Client: How does a minibinder grip a surface where acidic side chains lie beside strands that mix polar and hydrophobic residues? My target is a CYTH domain-containing protein from Bacillaceae.

Target sequence: MHTEKEIEFKNLLTKDEFEQMLAHFQVDSDDFYTQTNYYFDTSSNYFKEKKMGFRLRVMANKNELTLKVPEKEHIMNETTYLLTDSEKEEILQNLHFPDIPIINQIKNEGTLTCIGSMQTNRANKTFENGMLFFDHSLYSQTEDFEVEYECDNVENGKKVFVNLLESLQIPIRSADKKIARLINYNHTLKG

Starting binder: DLEEAFLEFTEQEWNSFRAFMREAKERGLLTPEQRRELRKAFFDFQIAQQRAFEAFLEEYLAQ

Predicted complex (target, then binder):
């Protein structure tokens, strides 16, 4: 178990803007790795109502179960549990989560189920004492492109991120969390 | 689960593509621009494949 504070800024990109960013930072195709995110909530929408996120992230060599809890604008507290492949399969096949505090906390909130999944191709580069993530995400019948900047200071990080976008002539477009975009898209398709 | 199996399949496709791109880079078979164009084409293939799978699910499993 590991808990950390995340400060991040996000901007949605057009496909052309995404390619412009990749070229600017000299991101090559083999810098990308894939990850699959499975998002969970209760029948009462416990996490959604509290603006939290609960996800299983599956990567080539590790499985991460993460609880995201908002602290302030642009600041999230993340608690991550590394799972064995067996523990991952118990979640995906049987909805059997490990014995962790949040599971006991929500036991009266209805059944915990997978509310969606998303595959993301991600590359990263260090930038101005922080990290940029270049995300191509696929979910349902759509895709989107995004840049995220993780940093250690909200005020300086915002300035750095906005200056980067302006220098590349990319408009500021606020981005909802990936899970919110997935849910909203699925609502429009399925009613 | 069929959706999980599909995601595993697409992960394998990506791993194969990444390995090919790394080899092409290391052996000097493609310029940086050619690698960029091929990666763009692969991303286009990924969304096209996902749409085809989702359309199959809607048609087949709704029956």
């Amino acid at each position: 178990m590991h808990t950390e504070k995340e400060i991040e800024f996000k901007n949605l990109l057009t496909k052309d803007e995404f390619e412009q960013m990749l070229a600017h930072f000299q991101v090559d195709s083999d810098d990308f790795y894939t990850q699959t995110n499975y998002y969970f909530d209760t029948s009462s929408n416990y996490f959604k109502e509290k603006k939290m996120g609960f996800r299983l992230r599956v990567m080539a060599n590790k499985n991460e179960l993460t609880l995201k809890v908002p602290e302030k604008e642009h600041i999230m507290n993340e608690t991550t549990y590394l799972l064995t492949d067996s523990e991952k399969e118990e979640i995906l096949q049987n909805l059997h989560f490990p014995d962790i505090p949040i599971i006991n906390q929500i036991k009266n909130e209805g059944t915990l189920t997978c509310i969606g999944s998303m595959q993301t191709n991600r590359a990263n580069k260090t930038f101005e004492n922080g990290m940029l993530f270049f995300d191509h995400s696929l979910y349902s019948q759509t895709e989107d492109f995004e840049v995220e900047y993780e940093c250690d200071n909200v005020e300086n990080g915002k300035k750095v991120f906005v200056n980067l976008l302006e220098s590349l002539q990319i408009p500021i477009r606020s981005a909802d969390k990936k899970i919110a975009r997935l849910i909203n898209y699925n609502h429009t398709l399925k009613g | 689960d069929l959706e999980e199996a599909f995601l595993e399949f697409t992960e394998q496709e990506w791993n194969s593509f990444r390995a090919f791109m790394r080899e092409a880079k290391e052996r000097g078979l493609l310029t940086p621009e050619q690698r960029r164009e091929l990666r763009k084409a692969f991303f286009d293939f990924q969304i096209a494949q996902q749409r085809a799978f989702e359309a199959f699910l809607e048609e087949y499993l709704a029956q």

Consultant: It has to complement the charges and cover the nonpolar groups without stranding polar ones away from water. This binder approaches the task with two helices. All structures and binding effects here come from computer modelling, not measurement.

Client: What does E11→T/I47→T/E58→K do?

Consultant: It is predicted to diminish binding sharply. In the starting design, our reference, E11 on helix 1 rests against target T34. On helix 2, I47 meets target L138, T142 and E143, while E58 grazes target Q141. The threonines may be too short to keep that packing, but the variant has no reliable docked structure, and no single mutation can be blamed.

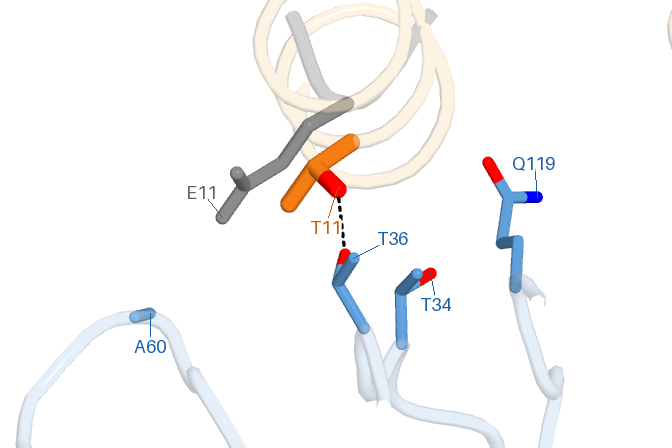
E11→T near target T34 and T36, with the old side chain gray, the new one orange and target residues blue. Only one of the repeated predictions is pictured each time, with dashes for its possible hydrogen bonds; the description keeps to bonds found in a majority of the models.

Client: And K40→H/I47→Q/R51→H, all on helix 2?

Consultant: Predicted binding again diminishes greatly. K40 normally lies against target E19, and R51 hydrogen-bonds to the backbone of target Q141. Histidines are shorter and mostly neutral, and glutamine makes position 47 polar. Any of these could matter, since the variant cannot be placed with confidence.

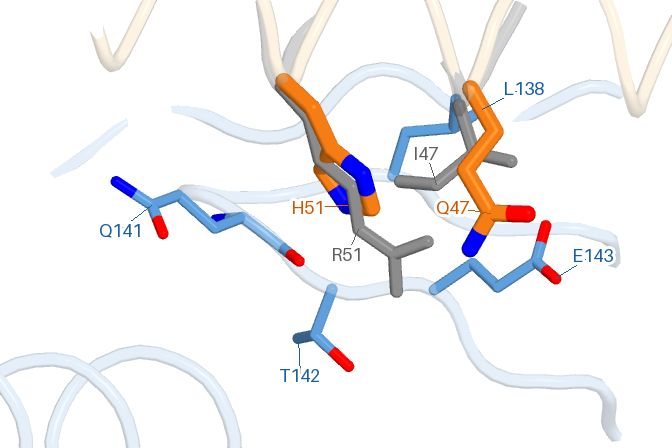
I47→Q/R51→H laid onto the reference pose, near target L138, Q141 and E143.

Client: What about M21→A/R39→Q/F43→M?

Consultant: Together they are expected to diminish binding severely, leaving no dependable pose. In the reference, M21 touches target S29, R39 forms a salt bridge with target E19, and F43 nestles among target F32, N121 and H136. Nonpolar bulk, a charge and an aromatic ring disappear at once, so their costs cannot be separated.

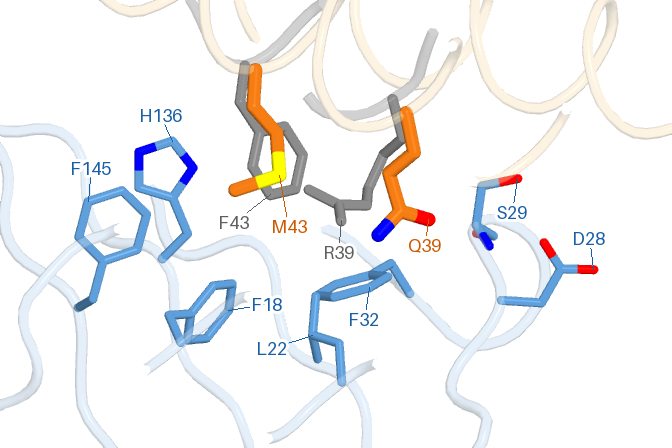
R39→Q/F43→M with target S29, F32 and H136.

Client: How does R35→L fare alone?

Consultant: The model predicts greatly diminished binding and an uncertain placement. R35, on helix 2, pairs with D28 in an acidic target loop. Leucine cannot make that salt bridge, which suggests the charge pair is an important anchor.

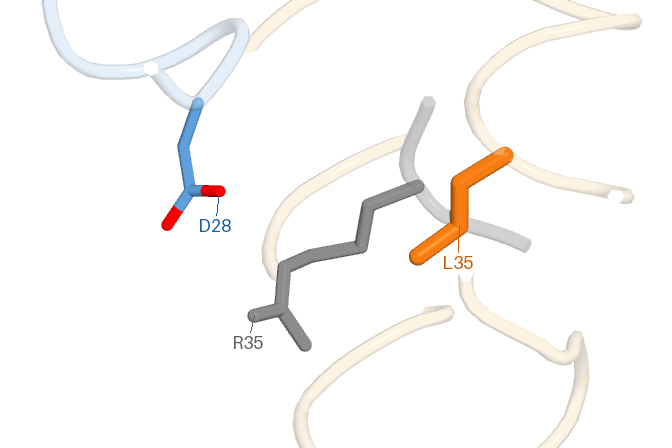
R35→L beside target D28.

Client: What happens with E11→M?

Consultant: It is predicted to boost binding, and becomes the reference. Where glutamate meets only target T34, methionine also reaches target Q35, V58 and M59. A flexible, uncharged chain probably suits this partly hydrophobic patch better than a carboxylate. Elsewhere, binder L7 gains contact with target T36, and binder F43 with target F18.

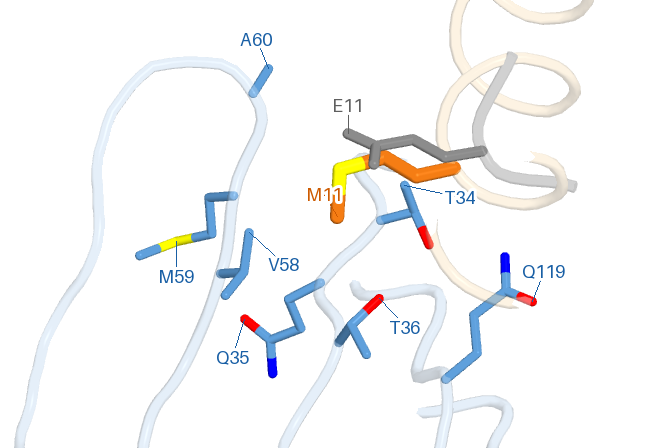
E11→M among target T34, Q35, V58 and M59.

Client: And M21→L, on helix 1?

Consultant: Modelled binding diminishes steeply. Methionine lies against target S29, and branched leucine may fit that spot poorly. With no trustworthy pose for the variant, though, this modest contact hardly explains so large a loss.

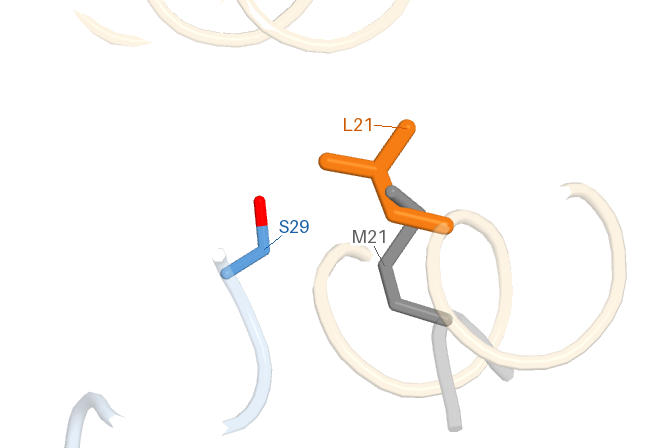
M21→L beside target S29.

Client: What about its neighbour, R22→M?

Consultant: Predicted binding is essentially unchanged, so R22 stays. Arginine only brushes target D30 in this reference, whereas methionine settles against it. Meanwhile, binder R18, M21 and K25 lose packing on the same target loop, perhaps cancelling any gain.

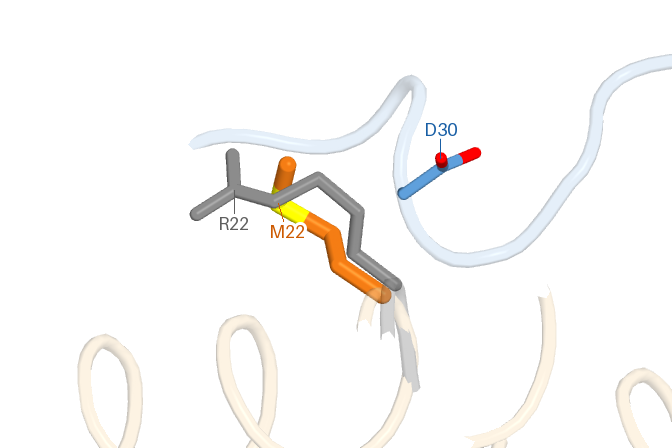
R22→M beside target D30.

Client: What does R18→F do?

Consultant: A boost in binding is predicted, and the mutation carries forward. Arginine, on helix 1, hydrogen-bonds to the backbone of target D30 and F32. Phenylalanine trades those bonds for packing against target F32, Y33 and N121, so aromatic company seems worth more here. Binder L7 and W14 also pick up target Q119, although W14 leaves target F32.

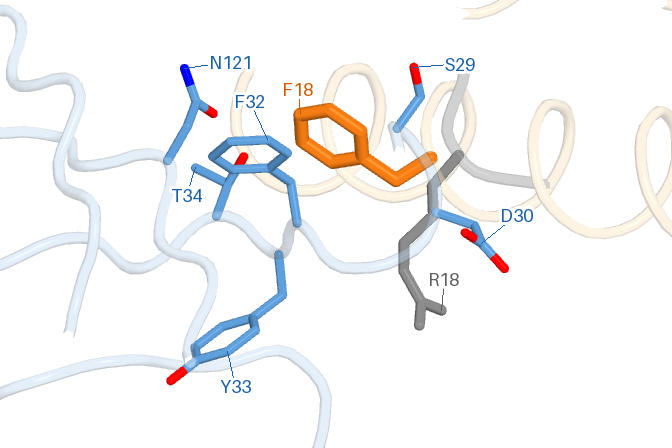
R18→F with target D30, F32, Y33 and N121.

Client: And N15→W, on the same helix?

Consultant: That is predicted to diminish binding drastically. N15 sits against target T34 and hydrogen-bonds to its backbone. Tryptophan probably breaks this bond and crowds the strand, though there is no reliable structure to confirm it.

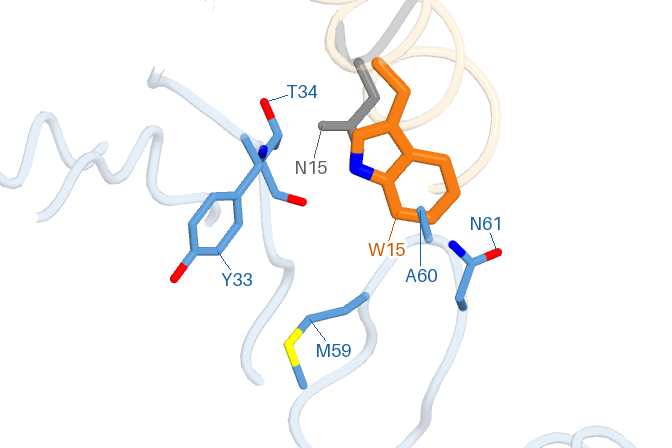
N15→W laid onto the reference pose, near target Y33, T34 and M59.

Client: How about R36→A, on helix 2?

Consultant: Computed binding holds steady, and the reference stands. Both arginine and alanine merely skim target S29, so this arginine, unlike R35, apparently has little to lose.

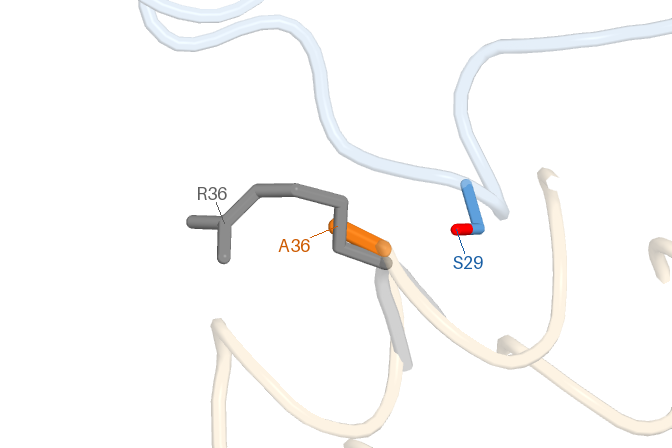
R36→A near target S29.

Client: What comes of I47→R/Q50→F/E54→Y?

Consultant: The set is predicted to boost binding, and all three join the reference. R47 gives up isoleucine's contacts with target L138 and T142 but forms a salt bridge with target E143. F50 loses glutamine's hydrogen bond to the backbone of target S140, keeps target L138 and adds Q119. Y54 stays on target S140 while letting go of Q141. Charge pairing and aromatic cover are both plausible gains, but no mutation can be credited alone.

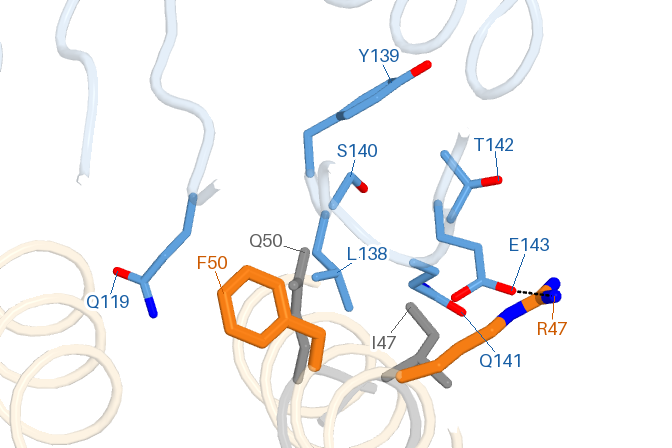
I47→R/Q50→F with target Q119, L138, S140 and E143.

Client: And A55→L, further along helix 2?

Consultant: It makes no appreciable difference to predicted binding and is not kept. Leucine leans on target Q141, which alanine scarcely reaches, but covering a polar loop residue probably offers little reward.

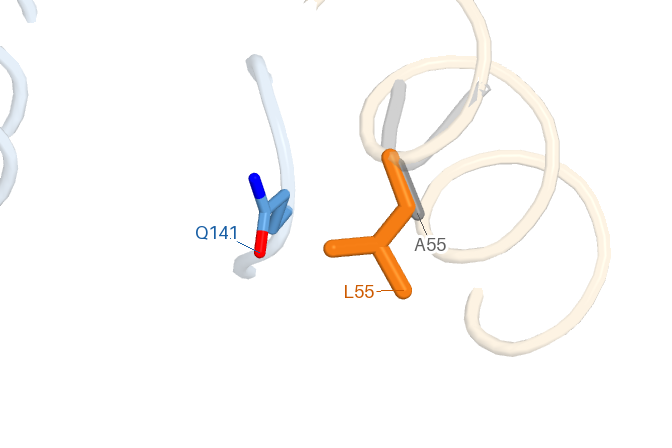
A55→L beside target Q141.

Client: What about T10→Y, on helix 1?

Consultant: Binding is expected to diminish. Threonine hydrogen-bonds to target Q119, whereas tyrosine hardly contacts it, and binder W14 loses its packing on target N121. Both side chains carry a hydroxyl, but tyrosine's presumably sits too far out to make the bond.

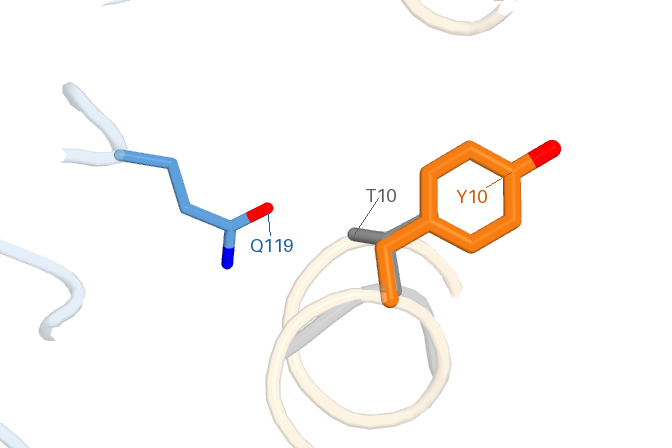
T10→Y beside target Q119.

Client: How does F18→R/F50→R/Y54→F compare?

Consultant: It is predicted to diminish binding greatly. R18 recovers its bonds to the backbone of target D30 and F32 but abandons the aromatic packing. R50 bonds to the backbone of target S140 while leaving target Q119, and F54 only grazes target S140 and Q141. Binder W14 and N15 lose contacts too. Undoing R18→F probably contributes, given its effect alone, but each mutation's share is unknown.

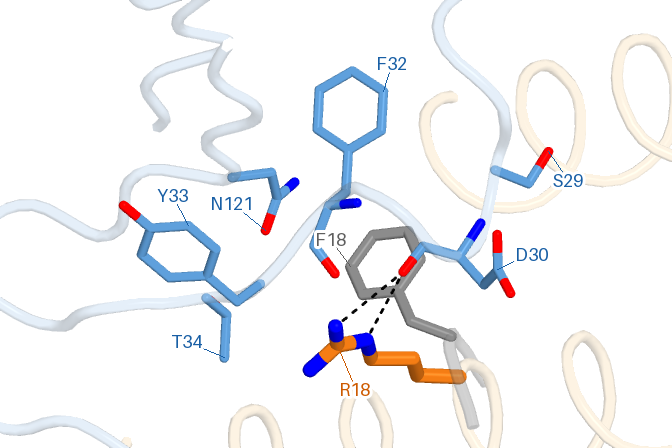
F18→R with target D30, F32, Y33 and N121.

Client: And E4→M/W14→F/R39→S?

Consultant: Diminished binding is the prediction. Position 4 touches target L92 either way. The smaller ring at 14 shifts from target Q119 and L138 toward F32 and Y33, and serine at 39 forfeits the salt bridge with target E19. Binder N15 also loses hold of target T34. Either the rearrangement or the missing charge could be responsible.

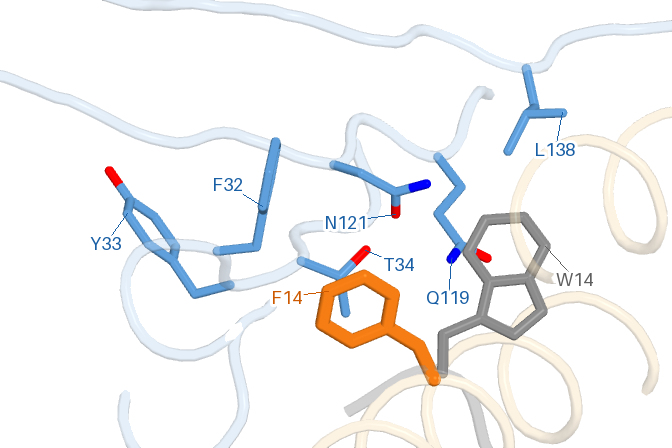
W14→F among target F32, Y33, Q119 and L138.

Client: What does Q46→N do?

Consultant: Modelled binding stays level, so Q46 remains. The shorter amide on helix 2 still hydrogen-bonds to target N121, which may be why it is tolerated. Its added contact with target L138 brings no evident benefit.

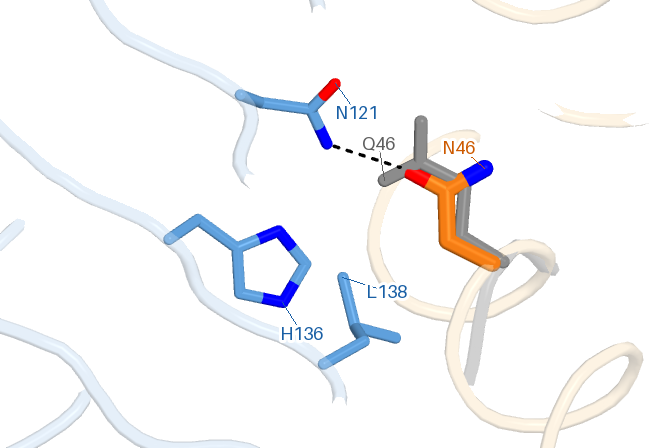
Q46→N with target N121, H136 and L138.

Client: How about R51→V?

Consultant: No real change in binding is predicted, and the reference keeps arginine. R51 now only brushes target Q141, so there seems little to lose, and valine's closer packing there earns nothing noticeable.

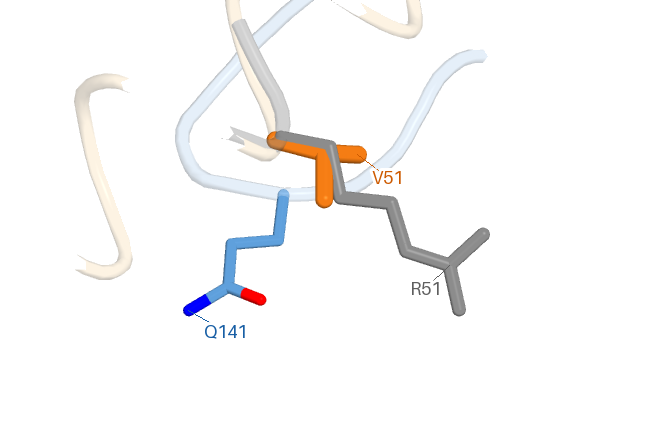
R51→V beside target Q141.

Client: And D44→S?

Consultant: Expected binding is about the same, and the mutation is not adopted. D44, on helix 2, forms a salt bridge with target K15, which serine scarcely touches. That pair may only just repay the cost of shedding water.

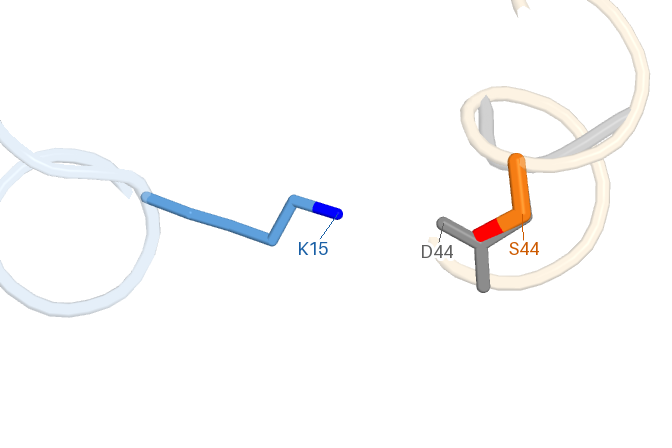
D44→S beside target K15.

Client: Which design comes out best overall?

Consultant: The one carrying E11→M/R18→F/I47→R/Q50→F/E54→Y. Together these are predicted to boost binding greatly over the start, with a confidently modelled interface.

Final binder: DLEEAFLEFTMQEWNSFFAFMREAKERGLLTPEQRRELRKAFFDFQRAQFRAFYAFLEEYLAQ

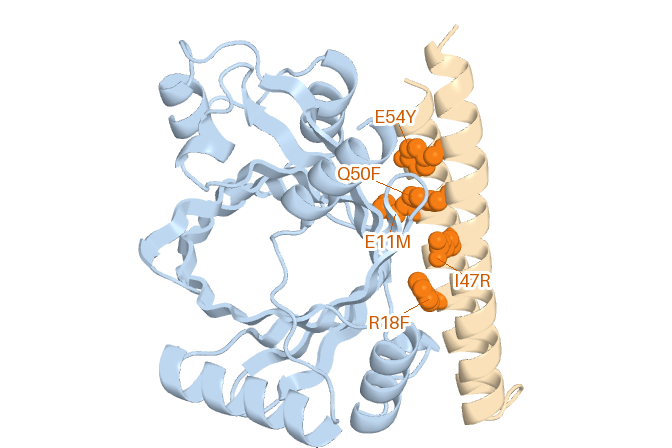
The final complex, with the target pale blue, the binder pale orange and the mutated side chains as orange spheres.

Client: So what does this target want from a binder?

Consultant: On helix 1, the predictions favor nonpolar cover: methionine at 11 for target V58 and M59, and phenylalanine at 18 for target F32 and Y33. They also favor keeping M21 and the small hydrogen-bonding residues T10 and N15. On helix 2, they favor a positive side chain at 35, facing target D28.

Evidence from combined mutations is less direct, but supports arginines at 39 and 47, opposite target E19 and E143, and aromatic residues at 14, 43, 50 and 54. Binder positions 22, 36, 44, 46, 51 and 55 each tolerate the substitution tried, without predicted gain.

The predictions argue against bulky rings at 10 and 15, leucine at 21, removing the charge at 35, and exchanging the aromatic pair at 18 and 50 for arginines.